Interviewer: The target is L-2-amino-thiazoline-4-carboxylic acid hydrolase from Oscillospiraceae: MEPIKPKQYLDDEHVTDFRSATEHRATWMYLLVDEARKRGLDPEFARDAIYRCGCFHRSQKPETDSLKDYCESVFHQIGRKVFEQEVDITEDQATVVFHYCPLVAAWQKQTDDPEYIKLLCDMAMDGDRGMFSDPSLEFHLDQTIAGGCDSCIVRVTPKR

The starting minibinder is: SRIEEFFSFFMNIIYDLENAKNEEELDKILEKFYDFMDDMREEIKEAEKKGDKELAAILKALRLFFIESFLFYYEKSYGKVIFKN

A model of the two together, with the target as the first chain:
Amino acid sequence: MEPIKPKQYLDDEHVTDFRSATEHRATWMYLLVDEARKRGLDPEFARDAIYRCGCFHRSQKPETDSLKDYCESVFHQIGRKVFEQEVDITEDQATVVFHYCPLVAAWQKQTDDPEYIKLLCDMAMDGDRGMFSDPSLEFHLDQTIAGGCDSCIVRVTPKR
Amino acid sequence: SRIEEFFSFFMNIIYDLENAKNEEELDKILEKFYDFMDDMREEIKEAEKKGDKELAAILKALRLFFIESFLFYYEKSYGKVIFKN
Repeated sequence: MEPIKPKQYLDDEHVTDFRSATEHRATWMYLLVDEARKRGLDPEFARDAIYRCGCFHRSQKPETDSLKDYCESVFHQIGRKVFEQEVDITEDQATVVFHYCPLVAAWQKQTDDPEYIKLLCDMAMDGDRGMFSDPSLEFHLDQTIAGGCDSCIVRVTPKR
Repeated sequence: SRIEEFFSFFMNIIYDLENAKNEEELDKILEKFYDFMDDMREEIKEAEKKGDKELAAILKALRLFFIESFLFYYEKSYGKVIFKN
């Protein structure tokens, strides 16, 4: 698997620094999960912790009944640059396309195993599932860079 | 000390984030933080040029801590500012 590289903001030292900080947290996640698996622990404990982290970040945001307002609050300008996001938020749906992922880039420095990177990505998405855990919302992960696609596609829709 | 000055400046950034009322104020705070990131980068370069490896390592660790902490508070403030309620 070829190491992924960012295509935008390459001359922006601030974006590069935020990407490096994001990679640092991804490296911590990798090493903790890897040590747990070596000791025979079920990685599901990592998923629950990551989900709870997302719920914690949700709890730090003002309450709103508006899908649009909530999604606008999540997809801020720094994240849009760091992950090279295309963001389309309406009253009925948010669609976010990620063209770069510093998490995958960091994990590729630790392993050549694409199935393991795919697992780590799905586990990291439990944080997003927690962030969008409001019962009125549904989180959809349509495709991922870790899964071999050119981009990640995330959608948030009303729950029917 | 210089490190104390960096902490004081950073705490003022956090205070500003917690009290920001609109996107214009957030944008100004972000620019202030960018300048702070640049100032710390230059201090790290100066420590390295002088061969003070211990100071350089401390500054690098501290700078990373400030970047990660800033993201948390910025995301919290951003959410508050763009809500119409």

Designer: All structures and outcomes here come from computer prediction rather than measurement.

Interviewer: What does glutamine in place of Leu30, in the binder's second helix, do?

Designer: The modelled interaction is about unchanged. Leucine only grazes the target's Gln77 and Ile78, and glutamine grazes just Ile78, so there seems little to lose. The starting design remains the parent.

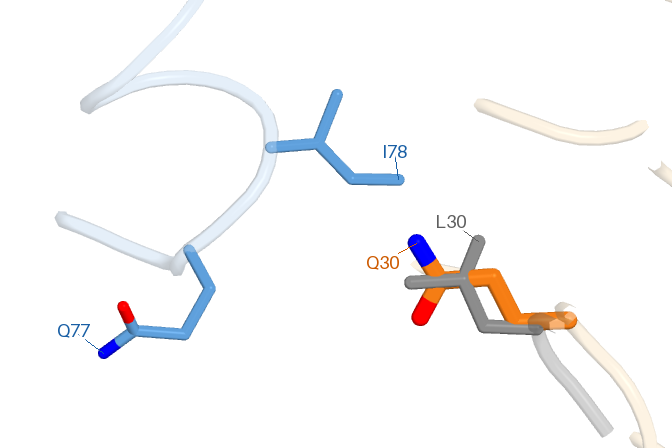
Glutamine in place of Leu30 near the target's Gln77 and Ile78, with the old side chain gray, the new one orange and target residues blue. Here and below, any dashes link polar atoms that lie close in one sampled model; the text counts only contacts that most of the models share.

Interviewer: And glycine in place of Glu68 with aspartate in place of Tyr78, both in the third helix?

Designer: The pair is disfavored by the calculation. Tyr78 rests against the target's Ser73 and His76, which the shorter aspartate hardly reaches. Glycine gives up Glu68's faint contacts and may loosen the helix. Either swap could be responsible.

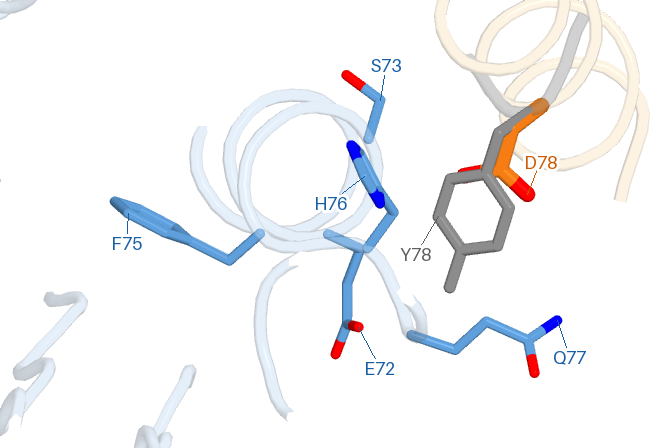
Aspartate in place of Tyr78, near the target's Glu72, Ser73 and His76.

Interviewer: What about arginine in place of Phe33, in the second helix?

Designer: It is predicted to impair binding. Phenylalanine lies against the target's Phe18. Arginine keeps that contact and adds a hydrogen bond to the target's His14 and a salt bridge to its Asp17, but the binder's Met37 loses both those partners. The new bonds may not repay the cost of partly burying a charge.

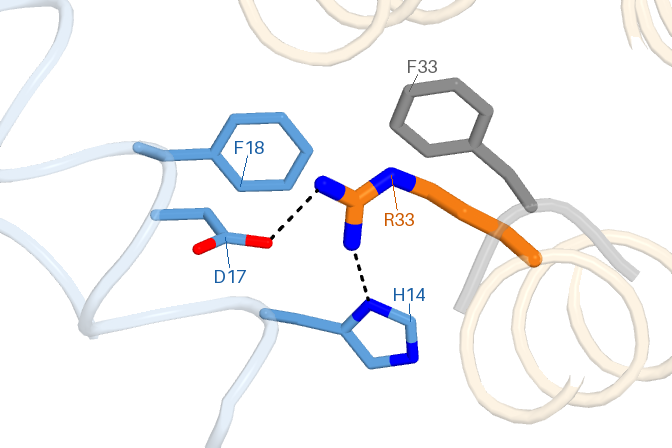
Arginine in place of Phe33, beside the target's His14, Asp17 and Phe18.

Interviewer: How does alanine in place of Phe70, in the third helix, fare?

Designer: The modelled interaction gets weaker. Phe70 also meets the target's Phe18, but alanine cannot reach it, and the binder's Phe33 loses its contact there too. That ring seems to need bulky nonpolar neighbors.

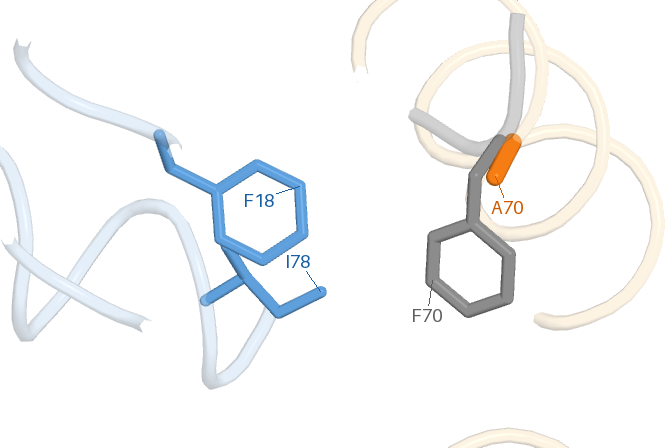
Alanine in place of Phe70, with the target's Phe18 and Ile78.

Interviewer: Suppose the second helix takes leucine in place of Tyr34 and tyrosine in place of Arg41?

Designer: That design comes out far behind in the prediction, with no reliable placement on the target. In the parent, Tyr34 sits against the target's His14, and Arg41 forms salt bridges with its Glu13 and Asp17. Losing that charge pairing is a plausible cause, though the swaps cannot be separated.

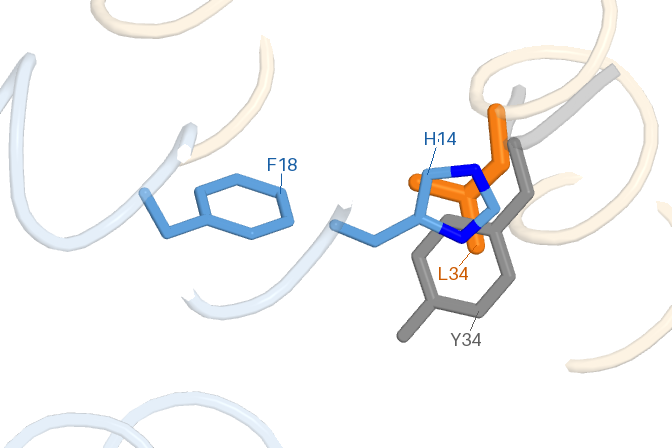
Leucine in place of Tyr34, with the target's His14 and Phe18.

Interviewer: What happens with isoleucine in place of Phe83, near the end of the third helix?

Designer: The modelled interaction gets much stronger, and this becomes the parent. Both side chains touch the target's loop residues Pro62 and Thr64, but isoleucine trades its Asp69 and Tyr70 for Ser73. A compact, branched group may fit better here, although the contacts alone don't explain so large a gain.

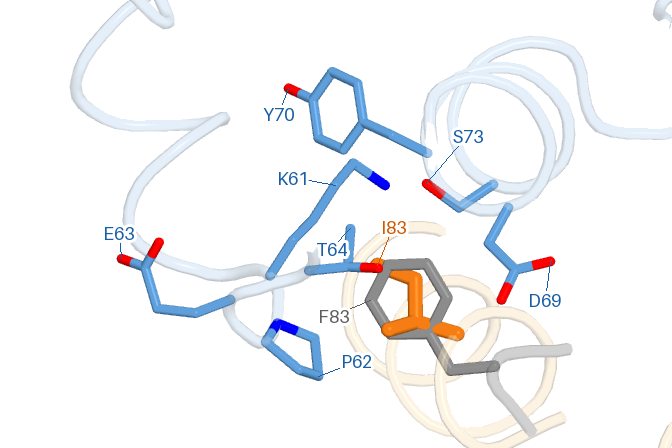
Isoleucine in place of Phe83, among the target's Pro62, Thr64, Asp69, Tyr70 and Ser73.

Interviewer: On that parent, what about alanine in place of Leu30?

Designer: It underperforms in silico. Leu30 now nestles against the target's Gln77 and Ile78. Alanine loses both, and the binder's Tyr74 loses its hydrogen bond to Gln77. Since glutamine is tolerated in the earlier parent, reach may matter more than being nonpolar.

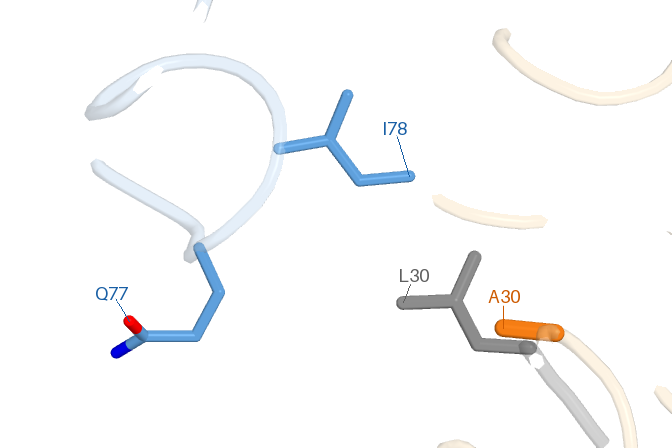
Alanine in place of Leu30, opposite the target's Gln77 and Ile78.

Interviewer: And histidine in place of Phe70 with glutamate in place of Tyr74, along the third helix?

Designer: The calculation strongly disfavors them. Histidine still touches the target's Phe18. Glutamate touches the target's Gln77 but lacks tyrosine's hydrogen bond to it and its packing on His76 and Ile78. Together the swaps probably make a greasy patch too polar.

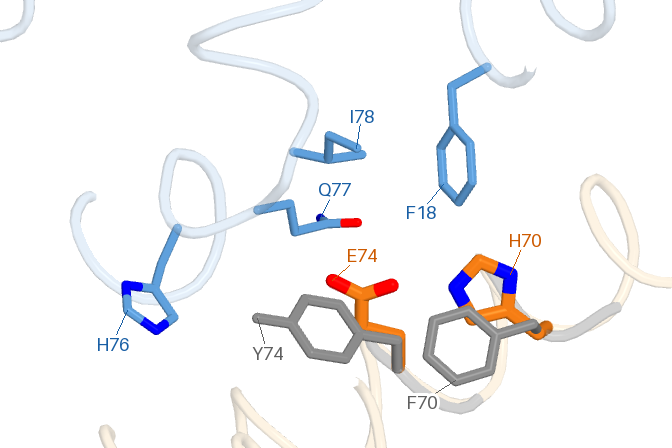
Histidine in place of Phe70 and glutamate in place of Tyr74, with the target's Phe18, His76, Gln77 and Ile78.

Interviewer: What does methionine in place of Leu71, in the same helix, do?

Designer: It comes out level in the prediction, so the parent stays. Both residues lie against the target's Phe18 and Ile78, suggesting that either flexible nonpolar chain can fill this space.

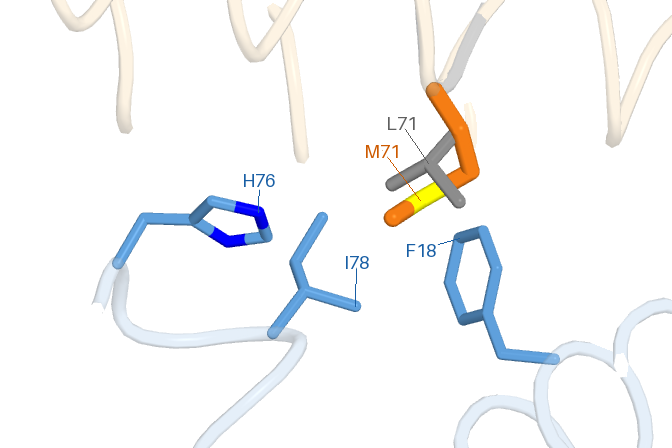
Methionine in place of Leu71, near the target's Phe18, His76 and Ile78.

Interviewer: How about glutamine in place of Tyr34?

Designer: Predicted binding hardly changes, and the swap isn't kept. Tyr34 touches the target's His14 and hydrogen-bonds to it through its own backbone. Glutamine also touches and bonds to His14, while neighboring contacts reshuffle. An aromatic ring appears unnecessary here.

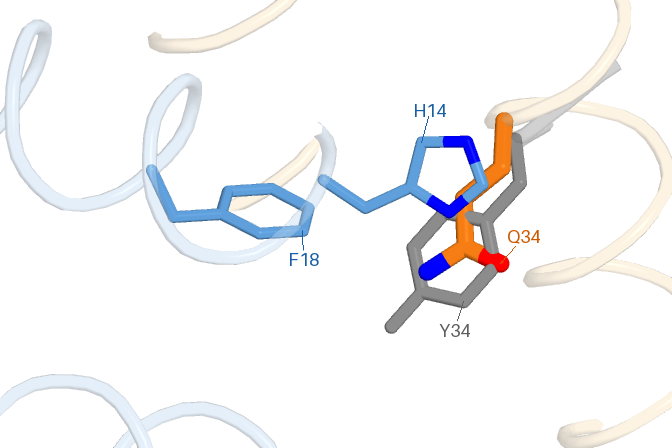
Glutamine in place of Tyr34, beside the target's His14 and Phe18.

Interviewer: And lysine in place of Tyr34 with histidine in place of Tyr78?

Designer: This design outperforms the parent in silico and replaces it. Lysine preserves the contacts with the target's His14, despite lying near its like-charged Lys81. Histidine keeps tyrosine's packing on the target's Ser73 and His76 and adds a hydrogen bond to the Ser73 backbone. The binder's Asp38 also no longer sits close to the target's like-charged Glu13. These changes may help, but neither swap can take the credit alone.

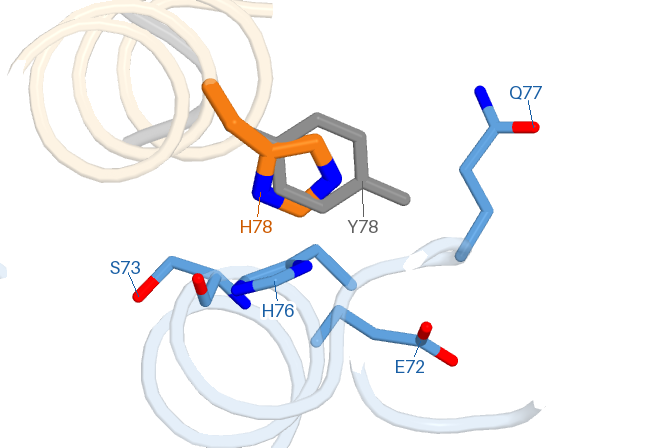
Histidine in place of Tyr78, with the target's Glu72, Ser73 and His76.

Interviewer: What about glutamate in place of Lys50, in the second helix, with alanine in place of Ile67, in the third?

Designer: The design comes out behind in the prediction. Position 50 makes no lasting target contact either way. Ile67 spans the target's Phe18 and Ala21, whereas alanine touches only Phe18, and the binder's Met37 loses contacts too. Thinner packing is the likelier cause, though the charge reversal could contribute.

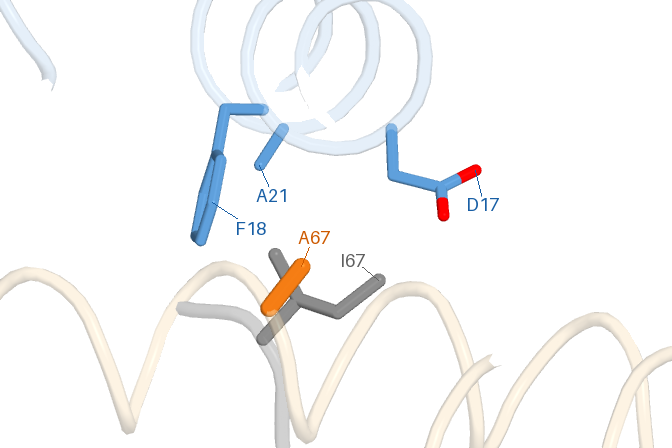
Alanine in place of Ile67, near the target's Asp17, Phe18 and Ala21.

Interviewer: How does tyrosine in place of Phe72, in the third helix, fare?

Designer: It is predicted to impair binding severely, leaving no dependable docked arrangement. Phe72 presses against the target's Phe56 and His57. Tyrosine adds only a hydroxyl, so that spot may lack room or a partner for it.

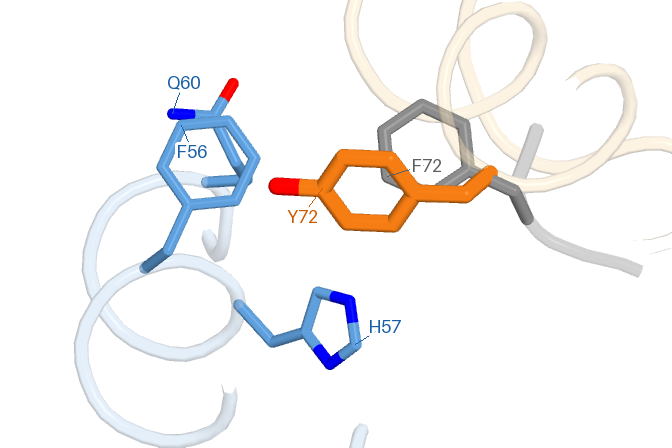
Tyrosine in place of Phe72, with the target's Phe56, His57 and Gln60.

Interviewer: And leucine in place of Lys84, by the binder's C-terminus?

Designer: The modelled interaction gets far weaker, and the binder's placement becomes uncertain. Lys84 leans on the target's Pro62 in the parent. That contact doesn't explain such a drop, though lysine's charge or flexibility may matter.

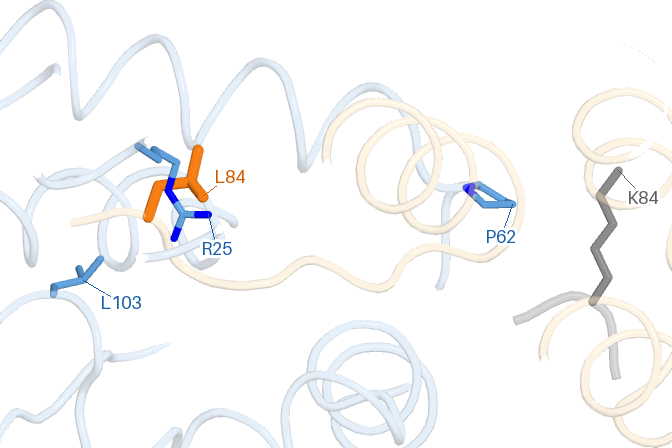
Leucine in place of Lys84, laid onto the parent's pose, with the target's Arg25, Pro62 and Leu103.

Interviewer: What about alanine in place of Glu68 with phenylalanine in place of Lys84?

Designer: It underperforms badly in silico, again without a trustworthy pose. Alanine cannot make the hydrogen bond Glu68 now forms with the target's His24. Given the leucine result, a hydrophobic residue at 84 might be enough to cause this, but Glu68's share is unknown.

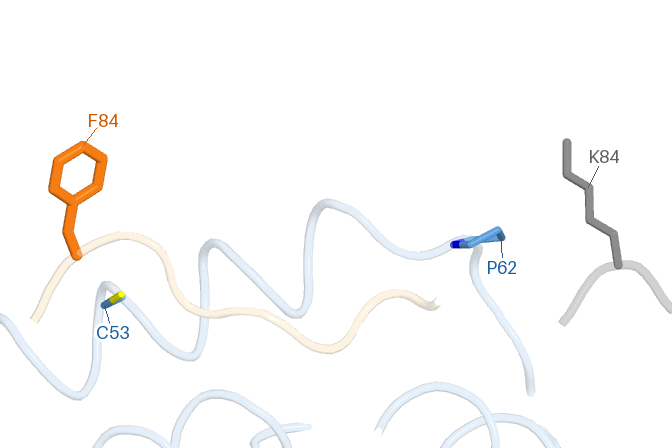
Phenylalanine in place of Lys84, laid onto the parent's pose, with the target's Cys53 and Pro62.

Interviewer: And lysine in place of Leu64, in the third helix?

Designer: The calculation heavily disfavors it and settles on no convincing complex. Leu64 fits against the target's Ala21 and His24, where lysine would probably bury an unpaired charge.

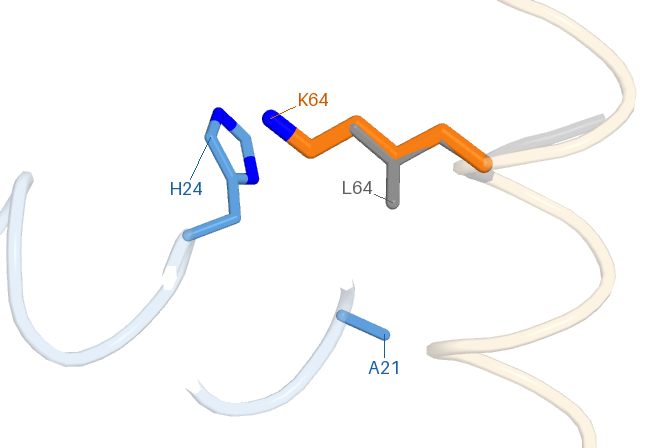
Lysine in place of Leu64, laid onto the parent's pose, with the target's Ala21 and His24.

Interviewer: Which design is best overall?

Designer: The one carrying Lys34, His78 and Ile83, which comes out far ahead of the start in the prediction: SRIEEFFSFFMNIIYDLENAKNEEELDKILEKFKDFMDDMREEIKEAEKKGDKELAAILKALRLFFIESFLFYYEKSHGKVIIKN

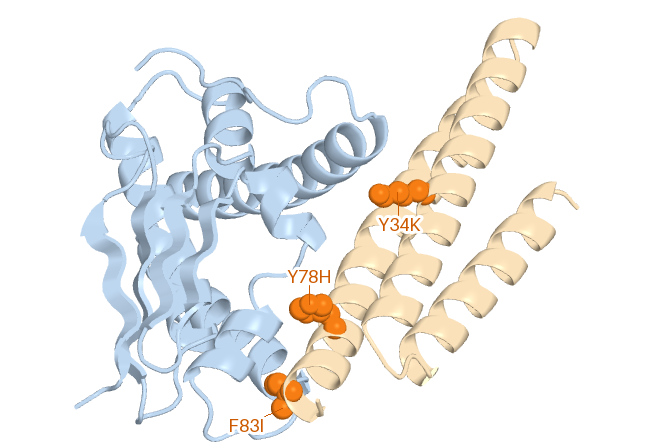
The final complex, target pale blue and binder pale orange, with side chains that differ from the start as orange spheres.

Interviewer: What does this target want from a binder?

Designer: The predictions favor substantial nonpolar side chains at binder positions 33, 64, 67, 70 and 71, covering the target's Phe18, Ala21, His24 and Ile78. They favor plain phenylalanine at 72 against the target's Phe56 and His57, and isoleucine at 83 beside its Pro62.

Around that core, the best model has Leu30 and Tyr74 meeting the target's Gln77, Arg41 pairing with its Glu13 and Asp17, and His78 bonding to its Ser73, though the evidence for 41, 74 and 78 comes from paired swaps. Position 34 accepts tyrosine, glutamine or lysine.

The calculations argue against shrinking residues 30 or 70, putting positive charge at 33 or 64, adding a hydroxyl at 72, or making Lys84 hydrophobic.